# A Nanobody Against a Ceratobasidium Effector Protein

The starting design is a nanobody (VHH) that sits against a largely helical surface of an effector protein from Ceratobasidium sp. AG-Ba.

Starting nanobody: QVQLVETGGGLVQPGGSLKLSCAASGSISSFNVMGWYRQAPGKQRELVATMLRNGYTQSEDSVKGRFTISRDNAKNTVYLQMNSLKPEDTAVYYCNARRLGRGFIAYWGQGTQVTVSS

Target, which may be one domain of the protein: MLSAARPTHRDLASIRARTDADNTVTNFGAFRTSLEAVLGKYPKTGATNADISAWMTDLSGVFSQKYTLLGVSMGKLRPEQETALTNSVADSIKLTSDILYKTKDMKMYPSWTNMDAAMYGFYMNLAQCSYPALKAAMAKAGSQSAGQFHAMHMRNMVNLLGGSGYGY

Predicted starting complex, target first:
């Protein structure tokens, strides 16, 4: 009779590891939805620096919100999860840098500094969840996103995308 | 290998304060990010506050204004000042330090219990 056996210590650890990996994927999906919503609200032509600053505050909030701070004690991602996460992370970097680059001539230094820190903290949290996915995503985002961040003086993000992890 | 050791946990009444310390066995200036996490029974470990090498800090909304992360590079120690404590702050608190160099390296402490009695 196979009924009623309690999970062993090994079984519980395996269940937690799969749950943590699934939560990472789900949480990143929720982040992507929030990110794309705010990116889509980039102010229209003729917006003031105050309008852009308010939008950048909302955008930095996406990178610093509670669900984007989750995901420690991660189990290993399955290969298909890692691939999907890699592509989604790369897209998040490219989409964000492309839209932010619209501000390149507006001298938004305080907003760029705050954004740089928020984004860097977020992707460093992701590194704890899956460094292989982050590393592959950085390669896919490539020199174009790095150049865009550089134009906006976002040194932490430039260093993250520098390929070696030396930003020091 | 770097060791992280948390101290300062304990039992405190609601509205009270505690200051947690995380002593590192090596230079904390080598880490890109240091932070505090917590885990209540039956819940996922969650981020409480982080500090980047350049001093930029972030904290979870539920502790914003009540908890402050700080550091003393000379003592290789990171702190979490916890004010206006509530029963929902009851958890094991973990120190975390991360470095991104040629690869990714993360260190965790063993944790310190904080209990806020109601």
């Amino acid at each position: 009779m196979l009924s009623a056996a309690r999970p062993t210590h090994r079984d519980l650890a395996s269940i937690r590891a799969r749950t943590d990996a699934d939560n990472t994927v789900t949480n990143f999906g929720a982040f992507r939805t929030s990110l794309e919503a705010v990116l889509g609200k980039y102010p229209k032509t003729g917006a003031t620096n105050a309008d852009i600053s308010a939008w950048m505050t909302d955008l930095s909030g996406v990178f610093s919100q509670k669900y984007t701070l989750l995901g420690v004690s991660m189990g290993k991602l399955r290969p298909e999860q890692e691939t999907a996460l890699t592509n989604s992370v790369a897209d998040s970097i490219k989409l964000t840098s492309d839209i932010l680059y619209k501000t390149k001539d507006m001298k938004m230094y305080p907003s760029w500094t705050n954004m740089d820190a928020a984004m860097y903290g977020f992707y460093m949290n992701l590194a704890q969840c899956s460094y292989p996915a982050l590393k592959a995503a950085m390669a896919k985002a490539g020199s174009q996103s790095a150049g865009q961040f550089h134009a906006m003086h976002m040194r932490n993000m430039v260093n993250l995308l520098g390929g070696s992890g030396y930003g020091y | 290998q770097v060791q992280l050791v948390e101290t300062g946990g304990g039992l405190v009444q609601p509205g009270g304060s505690l200051k947690l310390s995380c002593a590192a066995s090596g230079s904390i200036s080598s880490f890109n990010v240091m932070g505090w996490y917590r885990q209540a029974p039956g819940k996922q470990r969650e981020l409480v506050a982080t500090m980047l090498r350049n001093g930029y800090t972030q904290s979870e909304d539920s502790v914003k204004g009540r908890f402050t992360i700080s550091r003393d590079n000379a003592k290789n120690t990171v702190y979490l000042q916890m004010n206006s404590l509530k029963p929902e702050d009851t958890a094991v608190y973990y120190c975390n330090a991360r470095r991104l160099g040629r690869g990714f390296i993360a260190y965790w402490g063993q944790g310190t219990q904080v209990t806020v009695s109601s």

Residues are numbered sequentially along each chain, without an antibody numbering scheme. All structures and binding outcomes here are computed predictions, not measurements.

The nanobody's CDR3 loop lies along a target helix, meeting M124, N125, A127, Q128 and Y131. CDR1 touches target Y120 and M124, while CDR2 reaches target S64, A117, Y120 and Y168. The framework also takes part, with binder Y37, R45 and W108 gathered around target V72.

## The CDR3 and CDR2 contacts

Binder L100, in CDR3, rests against target M124 and Y131. What does L100P do?

Prediction: The mutant scores far below the starting design, and no reliable bound arrangement emerges. Proline shortens the nonpolar side chain and restricts the backbone, either of which could spoil the loop's fit.

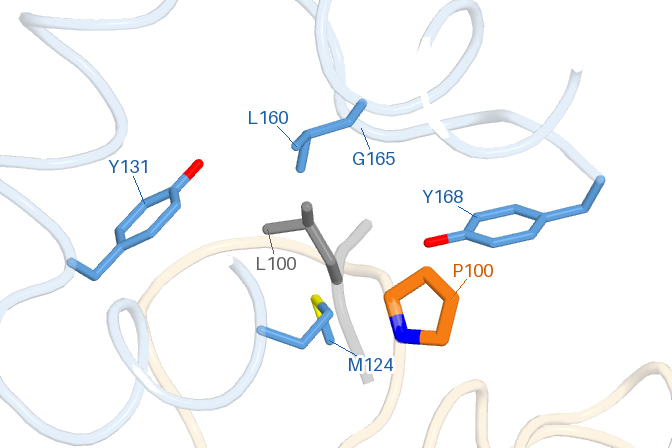
L100P laid onto the earlier design's pose, with the old side chain in gray, the new one in orange and target residues, including M124 and Y131, in blue. The close-ups each come from a single predicted structure, whose polar contacts are dashed; some don't hold up in repeat predictions, and the text doesn't count them.

Binder G101, in CDR3, only grazes target S164 and G165. How does G101Q fare?

Prediction: Predicted affinity is essentially unchanged, so glycine stays. Glutamine brushes target Y166, apparently adding too little contact to matter.

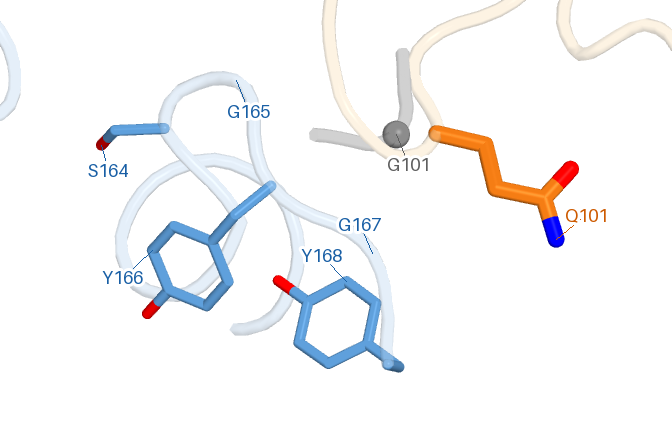
G101Q beside the target stretch from S164 to Y168.

Binder L52, in CDR2, lies against target A117 and Y120. What follows from L52A?

Prediction: Predicted affinity falls sharply from that of the starting design, and the nanobody cannot be placed with confidence. Alanine's lone methyl group probably leaves uncovered a nonpolar patch that leucine reaches.

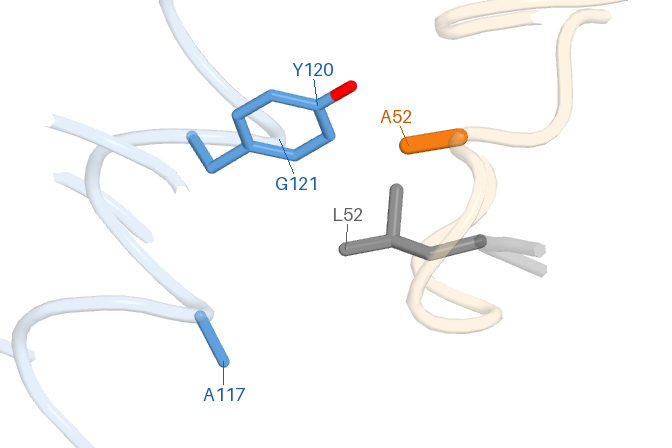
L52A with target A117, Y120 and G121.

Binder F104, in CDR3, spans target M124, A127, Q128 and Y131. How does F104M compare?

Prediction: It underperforms the starting design in silico, and its position on the target is uncertain. Methionine is also hydrophobic, but a flexible chain may cover this helix face less well than a broad, rigid ring.

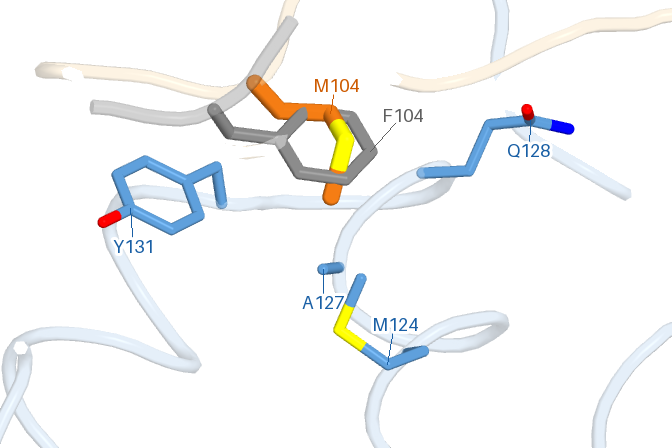
F104M facing target M124, A127, Q128 and Y131.

Binder G101 has only its faint contact with target S164 and G165. What is the effect of G101M?

Prediction: The predicted effect is strongly negative, so the starting design remains the best design so far. No dependable complex is available to explain why. Since the similarly sized glutamine is tolerated, the hydrophobic character of methionine is a likelier cause than the loss of glycine alone.

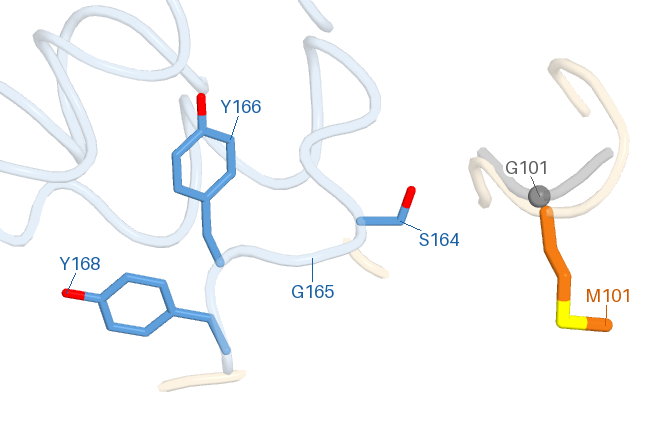
G101M near target S164, G165, Y166 and Y168.

## CDR1 and the middle of CDR3

Binder N32, in CDR1, leans on target Y120 and forms a hydrogen bond with it. What happens with N32D?

Prediction: The mutant comes out ahead in the prediction and becomes the best design so far. Aspartate keeps both interactions with Y120, and binder Q58 gains a hydrogen bond to target S64. A carboxylate may accept a hydrogen bond from tyrosine more readily than an amide does, though the contacts do not establish this as the cause.

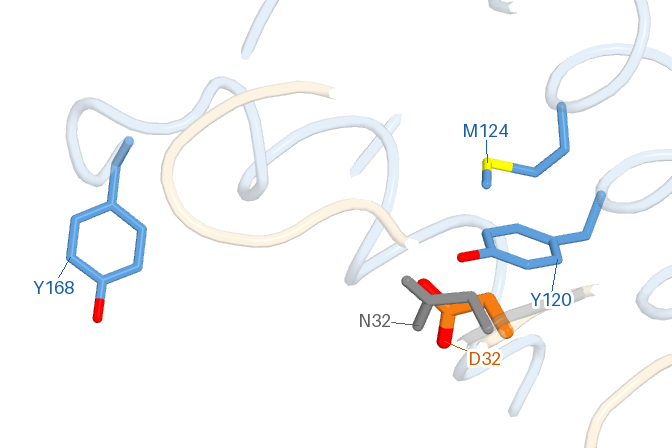
N32D with target Y120, M124 and Y168.

With D32 carried forward, binder L100 touches target M124, Y131 and L160. Where does L100I stand?

Prediction: It scores far below the best design so far, with no trustworthy placement on the target. Isoleucine matches leucine in size but branches closer to the backbone, which suggests that shape matters here as well as hydrophobicity.

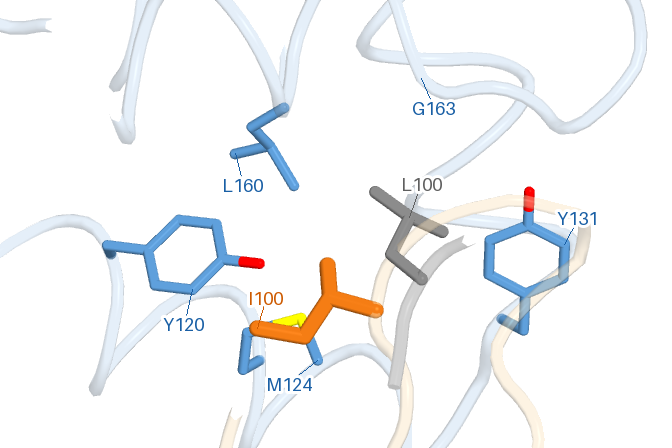
L100I laid onto the earlier design's pose, near target M124, Y131 and L160.

Binder G101 now skims only target S164. What does G101L do?

Prediction: Predicted affinity falls steeply, and the binding geometry is unresolved. Leucine echoes methionine at this position, supporting the inference that a large nonpolar side chain is unwelcome where a polar one is tolerated.

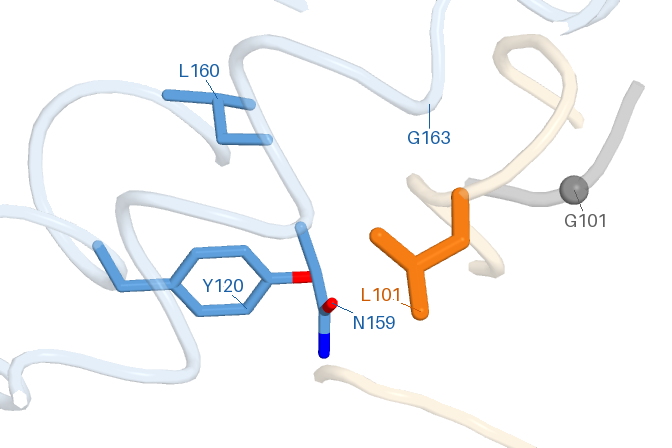
G101L laid onto the earlier design's pose, with target Y120, N159, L160 and G163.

L100H places histidine where the binder's leucine meets target M124, Y131 and L160. How does this mutant fare?

Prediction: It underperforms the best design so far by a wide margin in silico and yields no convincing complex. A flat, polar ring is probably a poor match for this largely nonpolar patch, and L100 stays.

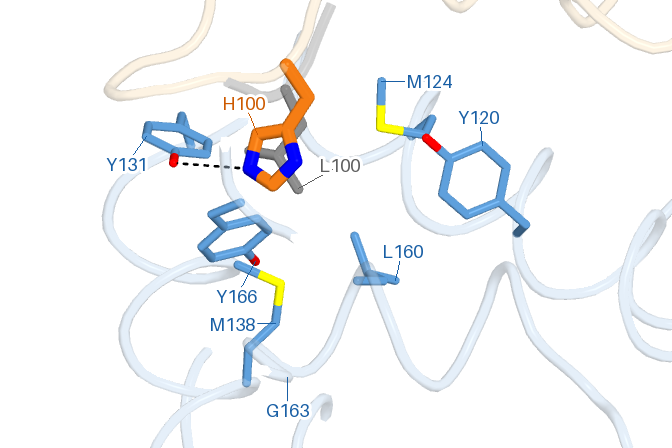
L100H among target residues including M124, Y131 and L160.

## The base of CDR3

Binder R98 forms hydrogen bonds with target N125 and the backbone of target M124, and lies along target Q128. What comes of R98M?

Prediction: Predicted affinity rises, and N32D/R98M becomes the best design so far. Methionine gives up those hydrogen bonds but fits against all three residues. Elsewhere, binder V33 gains contact with target Y120, and binder Y56 trades contact with target A118 for contact and a hydrogen bond with target N114. Arginine's bonds may not repay the cost of holding a bulky, charged group in the interface.

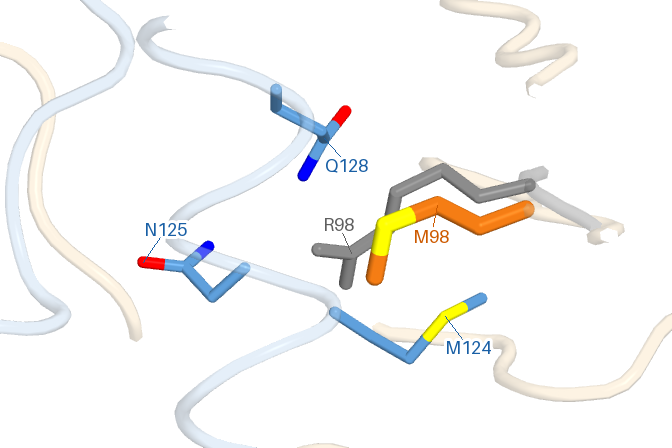
R98M alongside target M124, N125 and Q128.

Binder M98 now sits against target M124, N125 and Q128. What is the effect of M98S?

Prediction: The mutant outperforms the best design so far in silico, so S98 is carried forward with D32. Serine makes only glancing contact with target M124 and Q128. Binder D32 recovers a hydrogen bond to target Y120, and binder L47 meets target N125, while target Q128 loses its hydrogen bond to binder Y37 and its contact with binder A106. Direct contacts from position 98 therefore seem dispensable, and a smaller, uncharged residue may let its neighbors settle better.

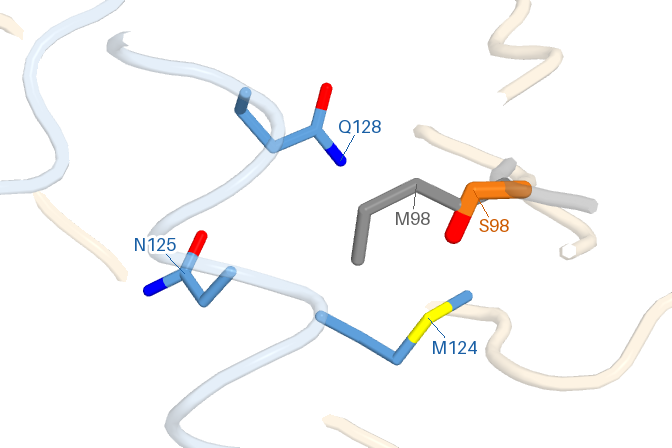
M98S with target M124, N125 and Q128.

Binder N96 makes a hydrogen bond to target Q128. How does N96T compare?

Prediction: The predicted effect is negative, and N96 is kept. Threonine also bonds to Q128, so the contacts do not explain the loss. Its shorter, branched side chain may make that bond with poorer geometry.

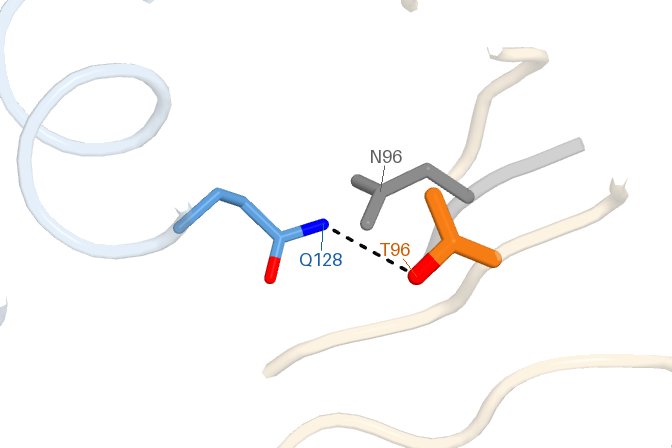
N96T next to target Q128.

## The helix face and its flanks

Binder F104 still covers target M124, A127, Q128 and Y131. What happens with F104P?

Prediction: The mutant comes out far behind in the prediction, without a well-defined place on the target. Proline removes the aromatic surface and may also distort CDR3, which would account for the size of the loss.

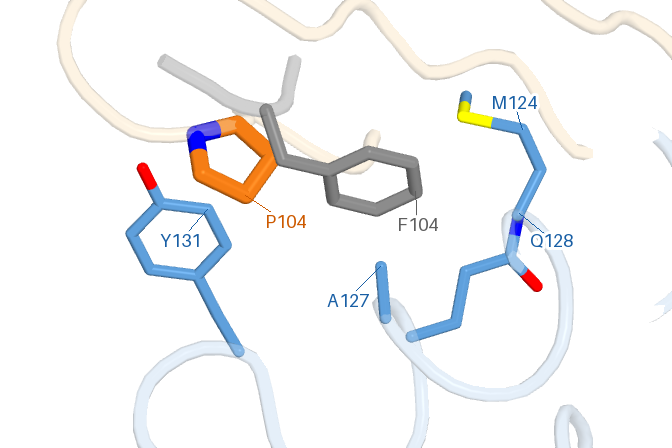
F104P opposite target M124, A127, Q128 and Y131.

Binder Q58, in CDR2, touches target S64. What does Q58W do?

Prediction: It scores below the best design so far. Tryptophan keeps the contact with S64, forms a hydrogen bond to its backbone and reaches target Y67. These added contacts do not explain the result, though the large ring may be awkward to accommodate.

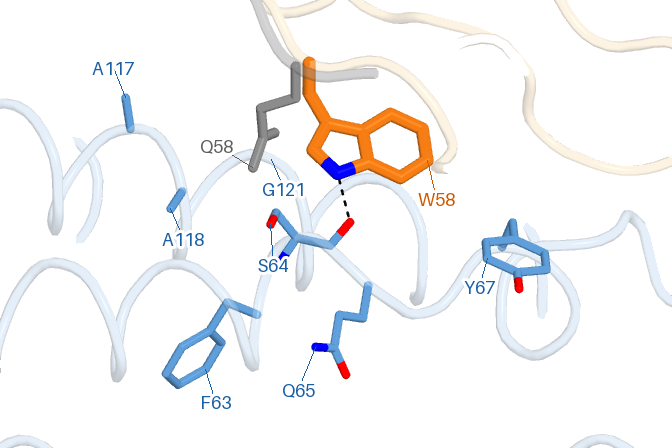
Q58W near target residues including F63, S64, Q65 and Y67.

F104I replaces the binder ring that lies across target M124, A127, Q128 and Y131. Where does this mutant stand?

Prediction: Predicted affinity falls, so F104 stays. Isoleucine touches the same residues, and target Q128 gains contact with binder S98 and A106, including a hydrogen bond to the serine. Binder L47, however, loses contact with target N125. As with methionine, a nonaromatic side chain seems to fit this surface less well than the ring.

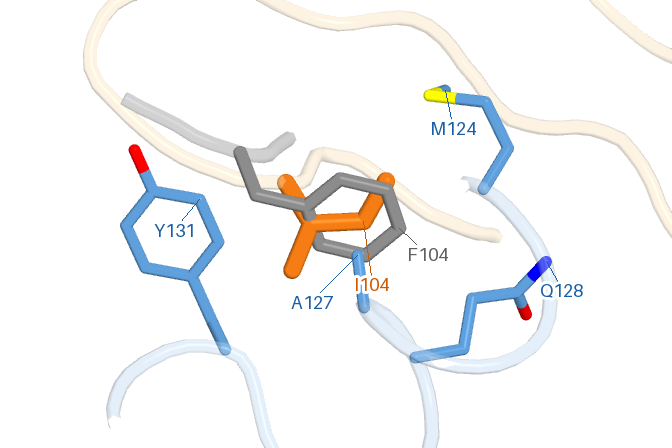
F104I with target M124, A127, Q128 and Y131.

Binder D32 rests on target Y120 and is hydrogen bonded to it. What follows from D32N, which restores the starting residue?

Prediction: The mutant scores about level with the best design so far, and D32 is retained. Asparagine still touches Y120 but bonds instead to the backbone of target G165, and binder Y37 regains its hydrogen bond to target Q128. These bonds may compensate for the lost one, so aspartate's earlier advantage appears to depend on the rest of the design.

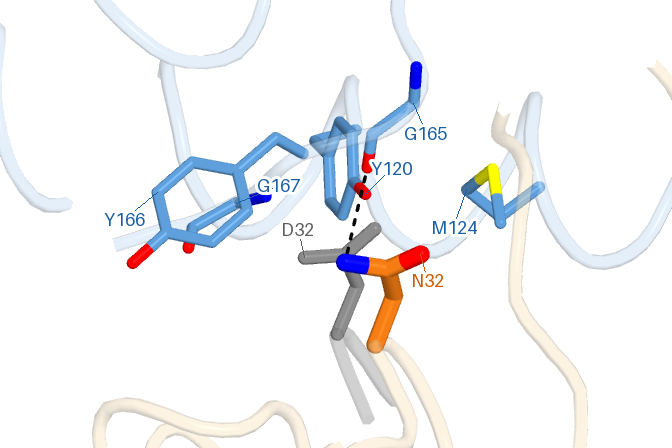
D32N with target residues including Y120, M124 and G165.

## The whole interface

The best design overall is N32D/R98S, which scores far above the starting design and has a confidently predicted interface.

Final nanobody: QVQLVETGGGLVQPGGSLKLSCAASGSISSFDVMGWYRQAPGKQRELVATMLRNGYTQSEDSVKGRFTISRDNAKNTVYLQMNSLKPEDTAVYYCNASRLGRGFIAYWGQGTQVTVSS

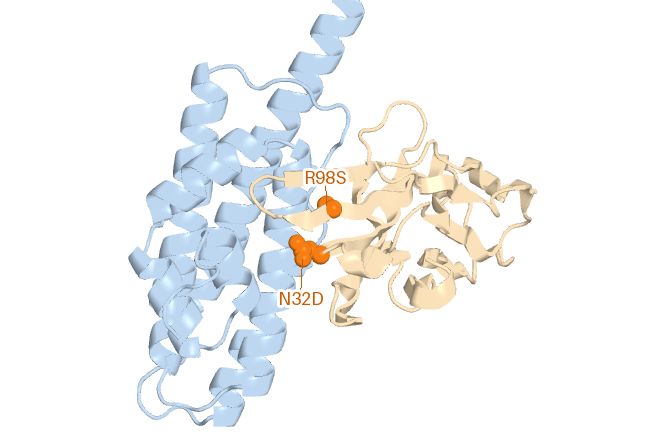
The whole final complex, with the target in pale blue, the binder in pale orange and the side chains changed by N32D/R98S as orange spheres.

The predictions favor a binder that covers the target's helical surface from A117 to Y131 with well-fitted hydrophobic side chains. That means leucine at binder position 52 against target A117 and Y120, leucine at 100 against target M124, Y131 and L160, and phenylalanine at 104 across target M124, A127, Q128 and Y131. Framework contacts, from binder Y37 and L47 to target N125 and from binder R45 and W108 to target V72, complete the modelled interface, though no mutant tests them directly.

Around this core, the predictions favor asparagine at binder position 96 to bond with target Q128, and glutamine over tryptophan at 58. They prefer a small, uncharged residue at 98, with serine ahead of methionine and methionine ahead of arginine. With that serine in place, either aspartate or asparagine serves at 32, beside target Y120.

The changes they disfavor in the binder are proline at 100 or 104, trimming L52 to alanine, large nonpolar residues at 101, and even seemingly mild swaps such as L100I, F104M, F104I and N96T. On this target, predicted affinity appears to depend more on how well each side chain fits than on how many residues it touches.